# A minibinder against a DUF882 domain-containing protein

The binder covers a patch of helices and loops on its target, a DUF882 domain-containing protein, where aromatic and aliphatic side chains lie among polar and charged ones. All structures here are computed models, and every binding outcome is a prediction drawn from them, not a measurement.

Target sequence: MYKPPANLDTSTVPSPRRDFLAKSFAVAAGLILPATVGAANVAAGQLFRPDYYYPEKSGEGRILRRIYLTREASKWHAAERADFLLWGKDGRIDAEGYKRLCWFLRDVRSSRVVQVDMRLAALITAVQSHFWFNQGIHGYYHLTSGYRSWVTNDQTEGAAADSGHVYAGAADGWLDGVSVEDLAGAALSLRAGGVGLYKKRGFVHTDVVGKPNLWKA

Starting binder: MIDFLPFGGQQHIFNNVIDAVVSKYENGEEIVKKFLKKQPDEDLKEFKKAVKKYSEDEEKKKELKKFMVEILGLSEEEFKKVISLMKKIKK

Every replacement is in the binder. Each variant is built from the working design, meaning the best design so far, and is compared with it.

## Helix 1 and the loop that follows it

N16→P replaces a helix 1 asparagine that only grazes target W150. The change is predicted to be strongly destabilizing for binding and is dropped. The variant has no reliable placement on the target. Proline lacks the backbone amide hydrogen that a helix uses for hydrogen bonding, so it probably distorts helix 1, which carries several interface residues.

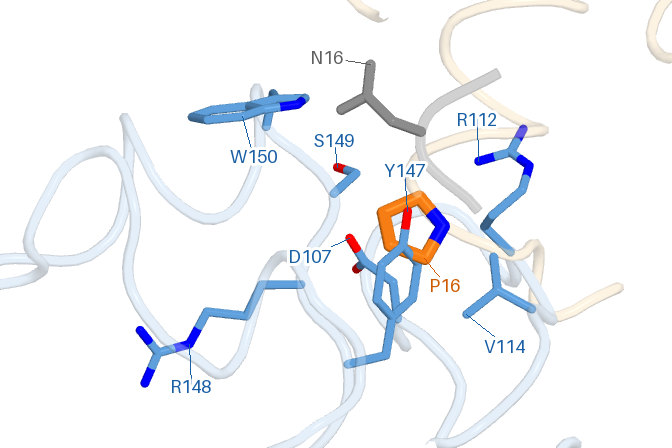
N16→P near target D107, R112, V114 and Y147 to W150, with the old side chain in gray, the new one in orange and target residues in blue. Dashes in these pictures mark polar contacts in a single prediction; the text goes by what most predictions agree on, which may be fewer bonds.

Y25→R + K53→E changes a loop tyrosine that rests against target V151 and a helix 3 lysine with no lasting target contact. In this binder, the pair boosts predicted binding greatly, and it enters the working design. The binder shifts, its R25 only brushes target V151, and its E53 makes no steady contact. Binder D19 also loses its packing against target S149. These contacts do not explain the gain, and neither replacement can be credited alone.

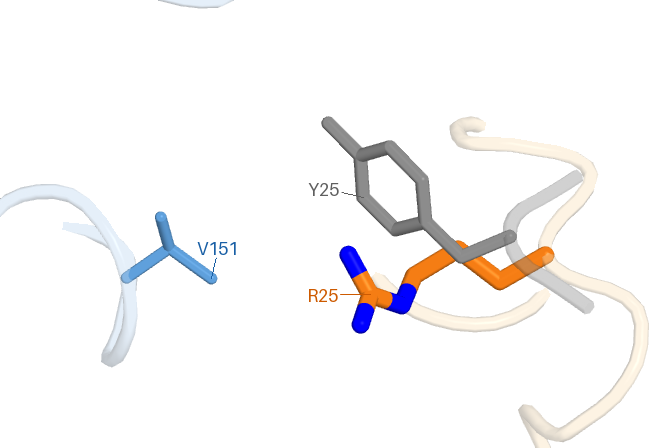
Y25→R beside target V151.

## The N-terminal loop and the helical body

K60→L alters a helix 4 lysine that has no steady partner on the target. The modelled binding is far looser than with the working design, so lysine stays. Binder L60 lightly touches target R17 and R18 in a shifted pose. Binder N15 gains a hydrogen bond to the backbone of target Y167, and binder D19 bonds to target Y147 and packs against target S149. Meanwhile, binder M1 leaves target R92, and binder I2 loses its backbone hydrogen bond with target I93 and its contact with target Y98. The gains along helix 1 may be too little to offset a loosened N-terminus.

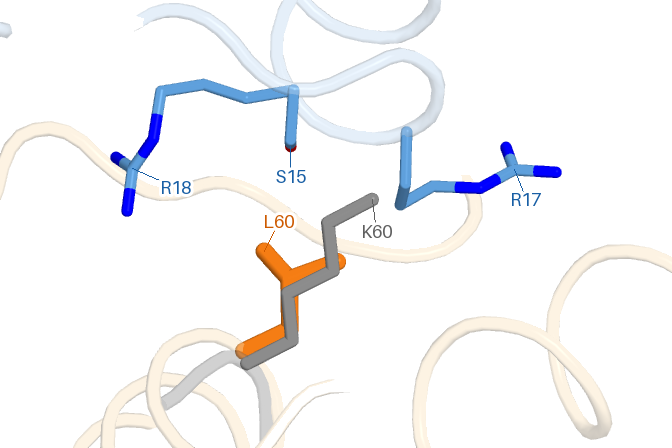
K60→L with target S15, R17 and R18.

I2→V + F4→L + E42→T involves one residue with firm contacts: binder I2 lies against target I93, A95 and Y98 and shares a backbone hydrogen bond with the first of these. Binder F4, in the same loop, and E42, in helix 3, have no regular partners. Following these replacements, the complex is predicted to be much less stable, and none is kept. No dependable pose emerges. The shorter valine may fill the hydrophobic patch less well, though the other two changes could also contribute.

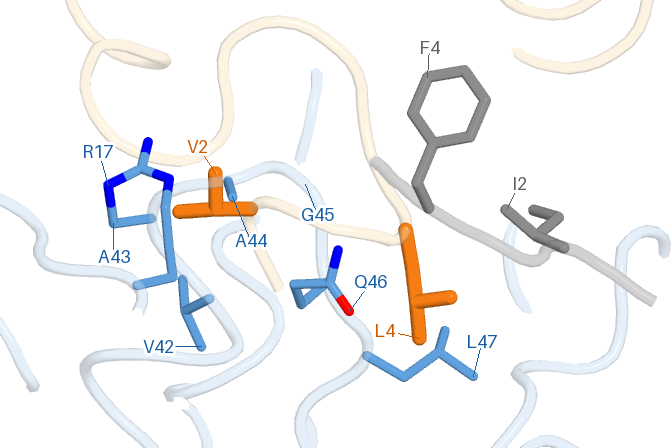
I2→V + F4→L with target R17 and V42 to L47.

N16→P + V22→A pairs the proline, at the position that skims target W150, with a trimmed side chain where helix 1 meets target R112. The complex is expected to be far looser than with the working design, which stays as it is. The binder's position is uncertain. Proline already gave such a result alone in the starting design, so little can be inferred about the alanine.

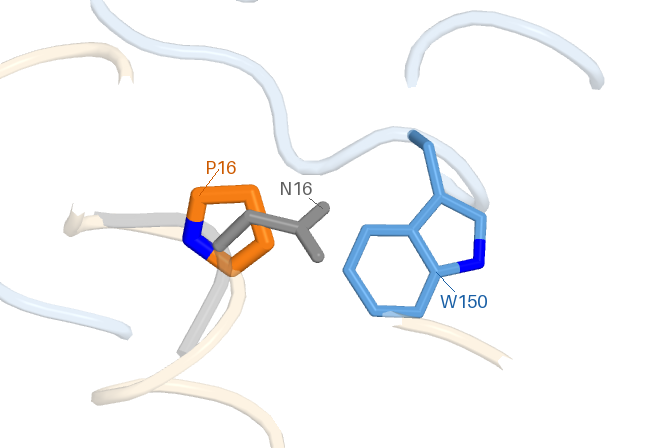
N16→P beside target W150.

I83→F puts an aromatic ring in helix 5, where the isoleucine makes no sustained contact with the target. With this replacement, the binder is predicted to bind more tightly, and the variant becomes the working design. Binder F83 has no steady target contact either, but the pose moves. Binder D19 regains its packing against target S149 and adds a hydrogen bond to the backbone of target W150. The larger side chain may adjust the binder's own packing and so seat helix 1 better.

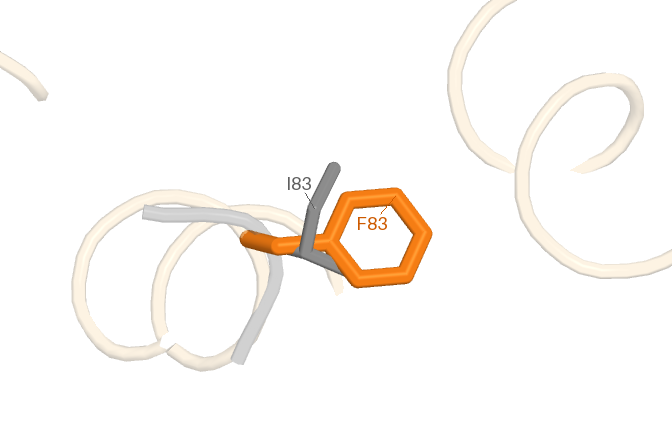
I83→F, with no target residue near enough to be drawn.

## The face opposite target Q115 and R112

G8→P + V22→L + I31→K changes a loop glycine that grazes target G45 and Q115, the helix 1 valine against target R112, and a helix 2 isoleucine against target W150. The combination is predicted to be stabilizing for binding, and all three are carried forward. Binder L22 keeps the packing against target R112 and adds a hydrogen bond to it through its own backbone. Binder P8 brushes target Q115, while binder K31 has no steady contact. A better fit at the arginine or a loop stiffened by proline could account for the gain, but the variant does not separate them.

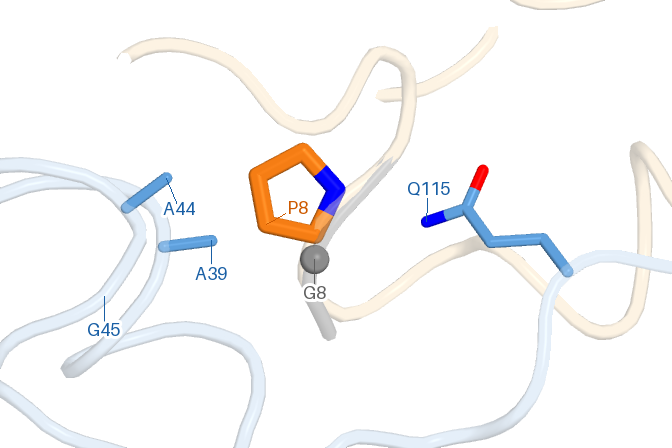
G8→P with target A39, A44, G45 and Q115.

Q10→L + N15→Y replaces a loop glutamine without a regular partner and a helix 1 asparagine that sits against target V114 and Q115, hydrogen bonding to the latter's backbone. The pair sharply reduces predicted binding and is discarded. The model finds no convincing bound arrangement. A small amide suits a close approach to the target's backbone, and tyrosine is plausibly too bulky to take its place, although the leucine may share the blame.

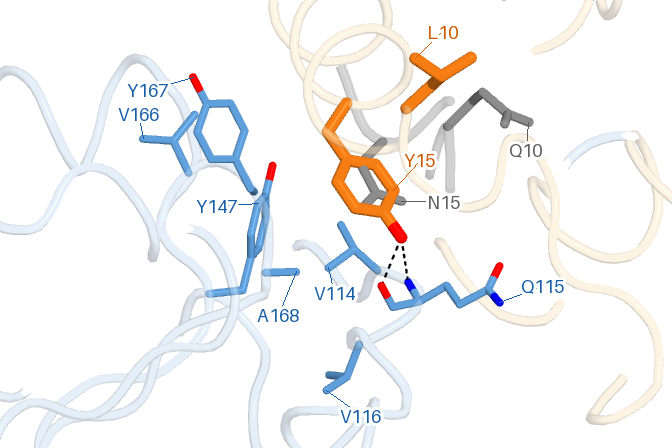
Q10→L + N15→Y with target V114 to V116, Y147 and V166 to A168.

P8→L + Q10→M + L72→I alters the proline that skims target Q115, the same loop glutamine, and a helix 4 leucine lying against target C102 and V114. Computed binding is much looser than with the working design, which is retained. There is no trustworthy pose to inspect. Losing proline may relax the loop, and the β-branched isoleucine may suit the helix or its contact patch less well than leucine.

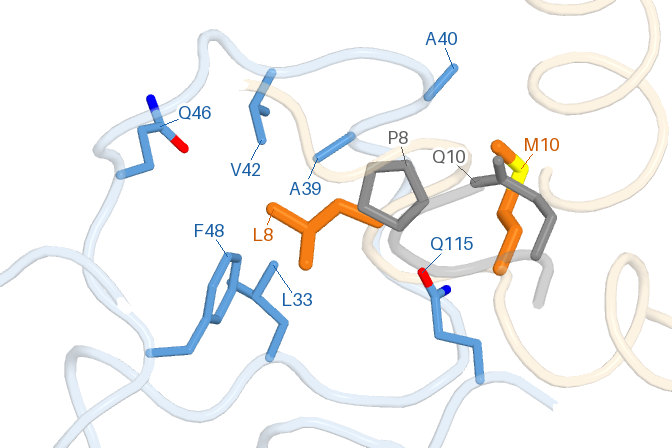
P8→L + Q10→M with target L33, A39, A40, V42, Q46, F48 and Q115.

D19→S removes a helix 1 aspartate that forms a salt bridge with target R112, packs against target R112 and S149, and hydrogen bonds to the backbone of target W150. After this replacement, the modelled complex is far less stable, so aspartate stays. In a shifted pose, binder S19 bonds to target Y147 and rests against target W150. Binder P6 and Q11 gain hydrogen bonds to target Q115, while the binder's N-terminal loop loses contacts with target I93 and D94. The new bonds apparently cannot make up for the salt bridge, which neutral serine cannot form.

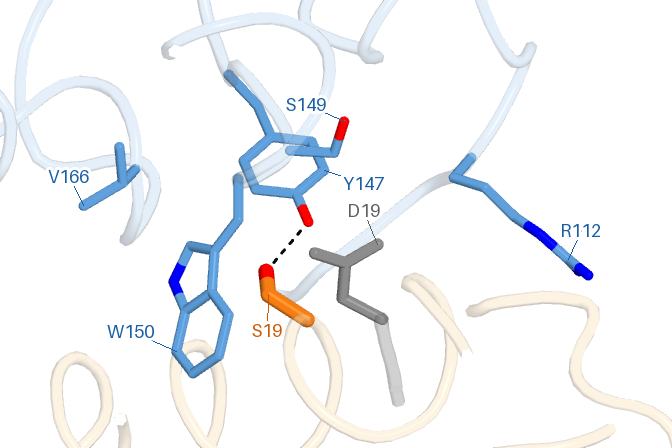
D19→S among target R112, Y147, S149, W150 and V166.

P6→D replaces a loop proline in glancing contact with target Q115. The resulting complex is predicted to be much looser than with the working design, and the change is set aside. The binder takes up no well-defined position. Proline may hold this loop in a useful shape, or a negative charge may be poorly tolerated beside a largely nonpolar stretch of the target.

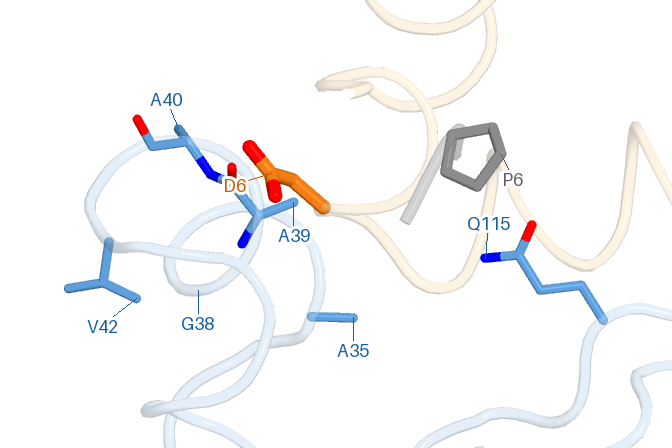
P6→D with target A35, G38, A39, A40, V42 and Q115.

## The patch around target Y98 and its neighbours

I71→V shortens a helix 4 side chain that leans on target Y98 and K99. With valine in place, the binder is expected to bind about as before, and the working design keeps isoleucine. Binder V71 holds both contacts, which suggests that one carbon can be spared here. Elsewhere, binder L5, D19 and L72 gain packing against target M118, W150 and V113 respectively, while binder I2 loses its hold on target I93 and Y98. These changes may roughly cancel.

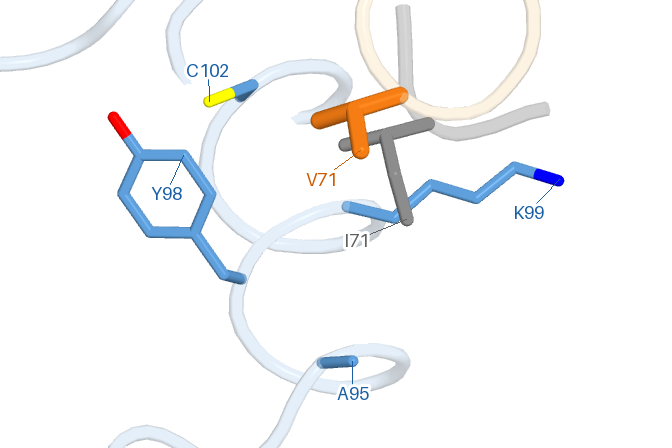
I71→V with target A95, Y98, K99 and C102.

D19→M exchanges the aspartate that pairs with target R112 and also contacts target S149 and W150 for a long, nonpolar side chain. The prediction is a large destabilization of binding, and the variant is not kept. No reliable pose is found. Small polar serine and larger hydrophobic methionine both fare badly here, which points to the carboxylate as the feature that matters.

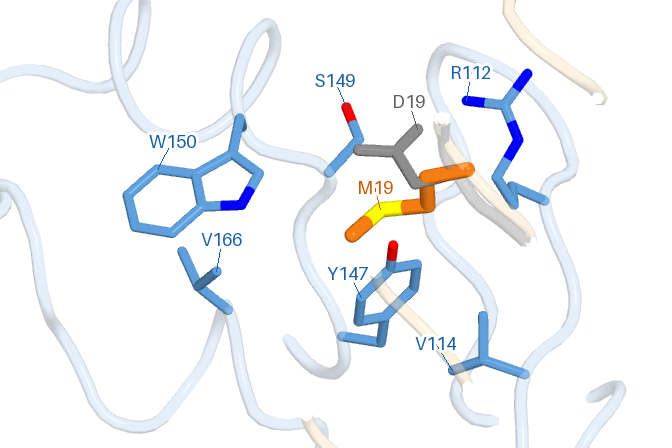
D19→M among target R112, V114, Y147, S149, W150 and V166.

I2→V + L72→Q shortens the isoleucine lying against target I93, A95 and Y98 and puts a polar amide where leucine meets target C102 and V114. Together they greatly reduce modelled binding, and neither is carried forward. The binder cannot be placed with confidence. Weaker hydrophobic packing is a reasonable inference, but either site, or both, could be responsible.

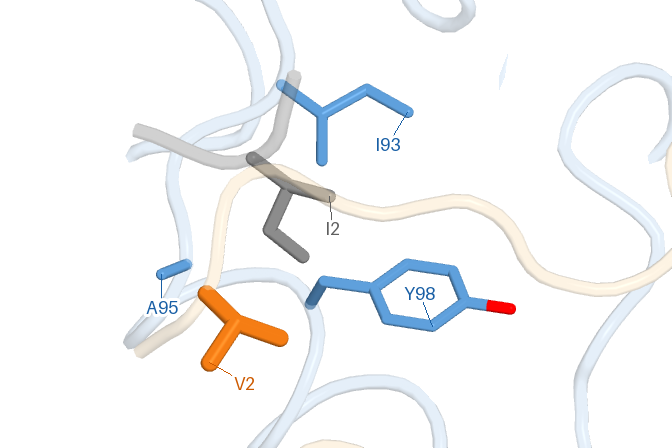
I2→V with target I93, A95 and Y98.

F7→I + P8→A + N15→Y changes two loop residues that lightly touch target Q115, along with the asparagine that packs against target V114 and Q115 and bonds to the backbone there. Predicted binding is far looser than with the working design, which again stands. No clear pose results. Both variants containing N15→Y fare poorly, which makes the tyrosine a likely cause, though it is never tested alone.

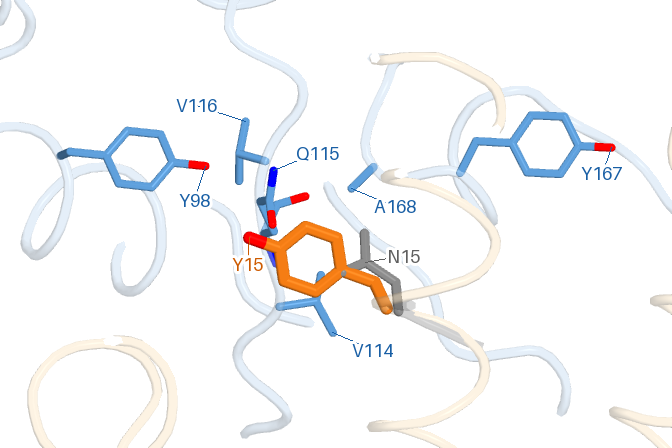
N15→Y with target Y98, V114 to V116, Y167 and A168.

## The interface as a whole

The best design carries G8→P + V22→L + Y25→R + I31→K + K53→E + I83→F. It is predicted to bind far better than the starting binder, and its interface is modelled with confidence.

Final binder: MIDFLPFPGQQHIFNNVIDAVLSKRENGEEKVKKFLKKQPDEDLKEFKKAVKEYSEDEEKKKELKKFMVEILGLSEEEFKKVFSLMKKIKK

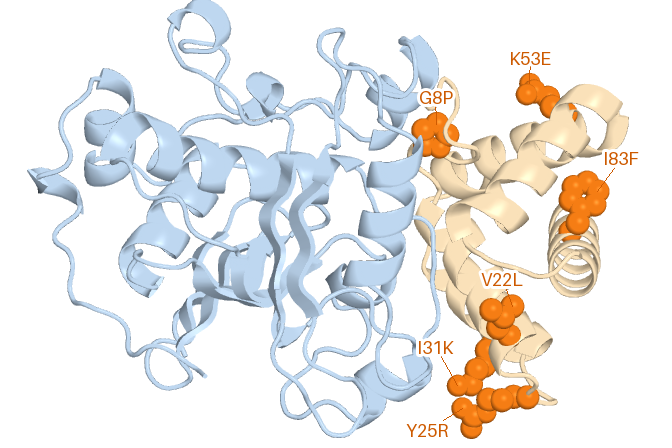
The final complex, with the target in pale blue, the binder in pale orange and side chains that differ from the start as orange spheres.

The predictions favor an unbroken helix 1 with aspartate at binder position 19, paired with target R112 and bonded to the backbone of target W150. Along that helix, the amides of binder N15 and Q11 hydrogen bond to target Q115 and D117 respectively, and binder L22 lies against target R112. A second acidic residue, binder D3, pairs with target R92.

Hydrophobic side chains carry much of the remaining modelled interface. Binder I2, L5, F67 and I71 gather around target Y98, with valine about as good at position 71. Binder L72 covers target C102 and V114, and binder F35 meets target W150 and Y167. Away from the contact surface, the predictions prefer phenylalanine to isoleucine at binder position 83.

The clearest things to avoid in the binder are proline at 16, serine or methionine at 19, aspartate at 6 and leucine at 60. Tyrosine at 15, valine at 2, and isoleucine or glutamine at 72 also look unfavorable, but that evidence comes only from combined replacements.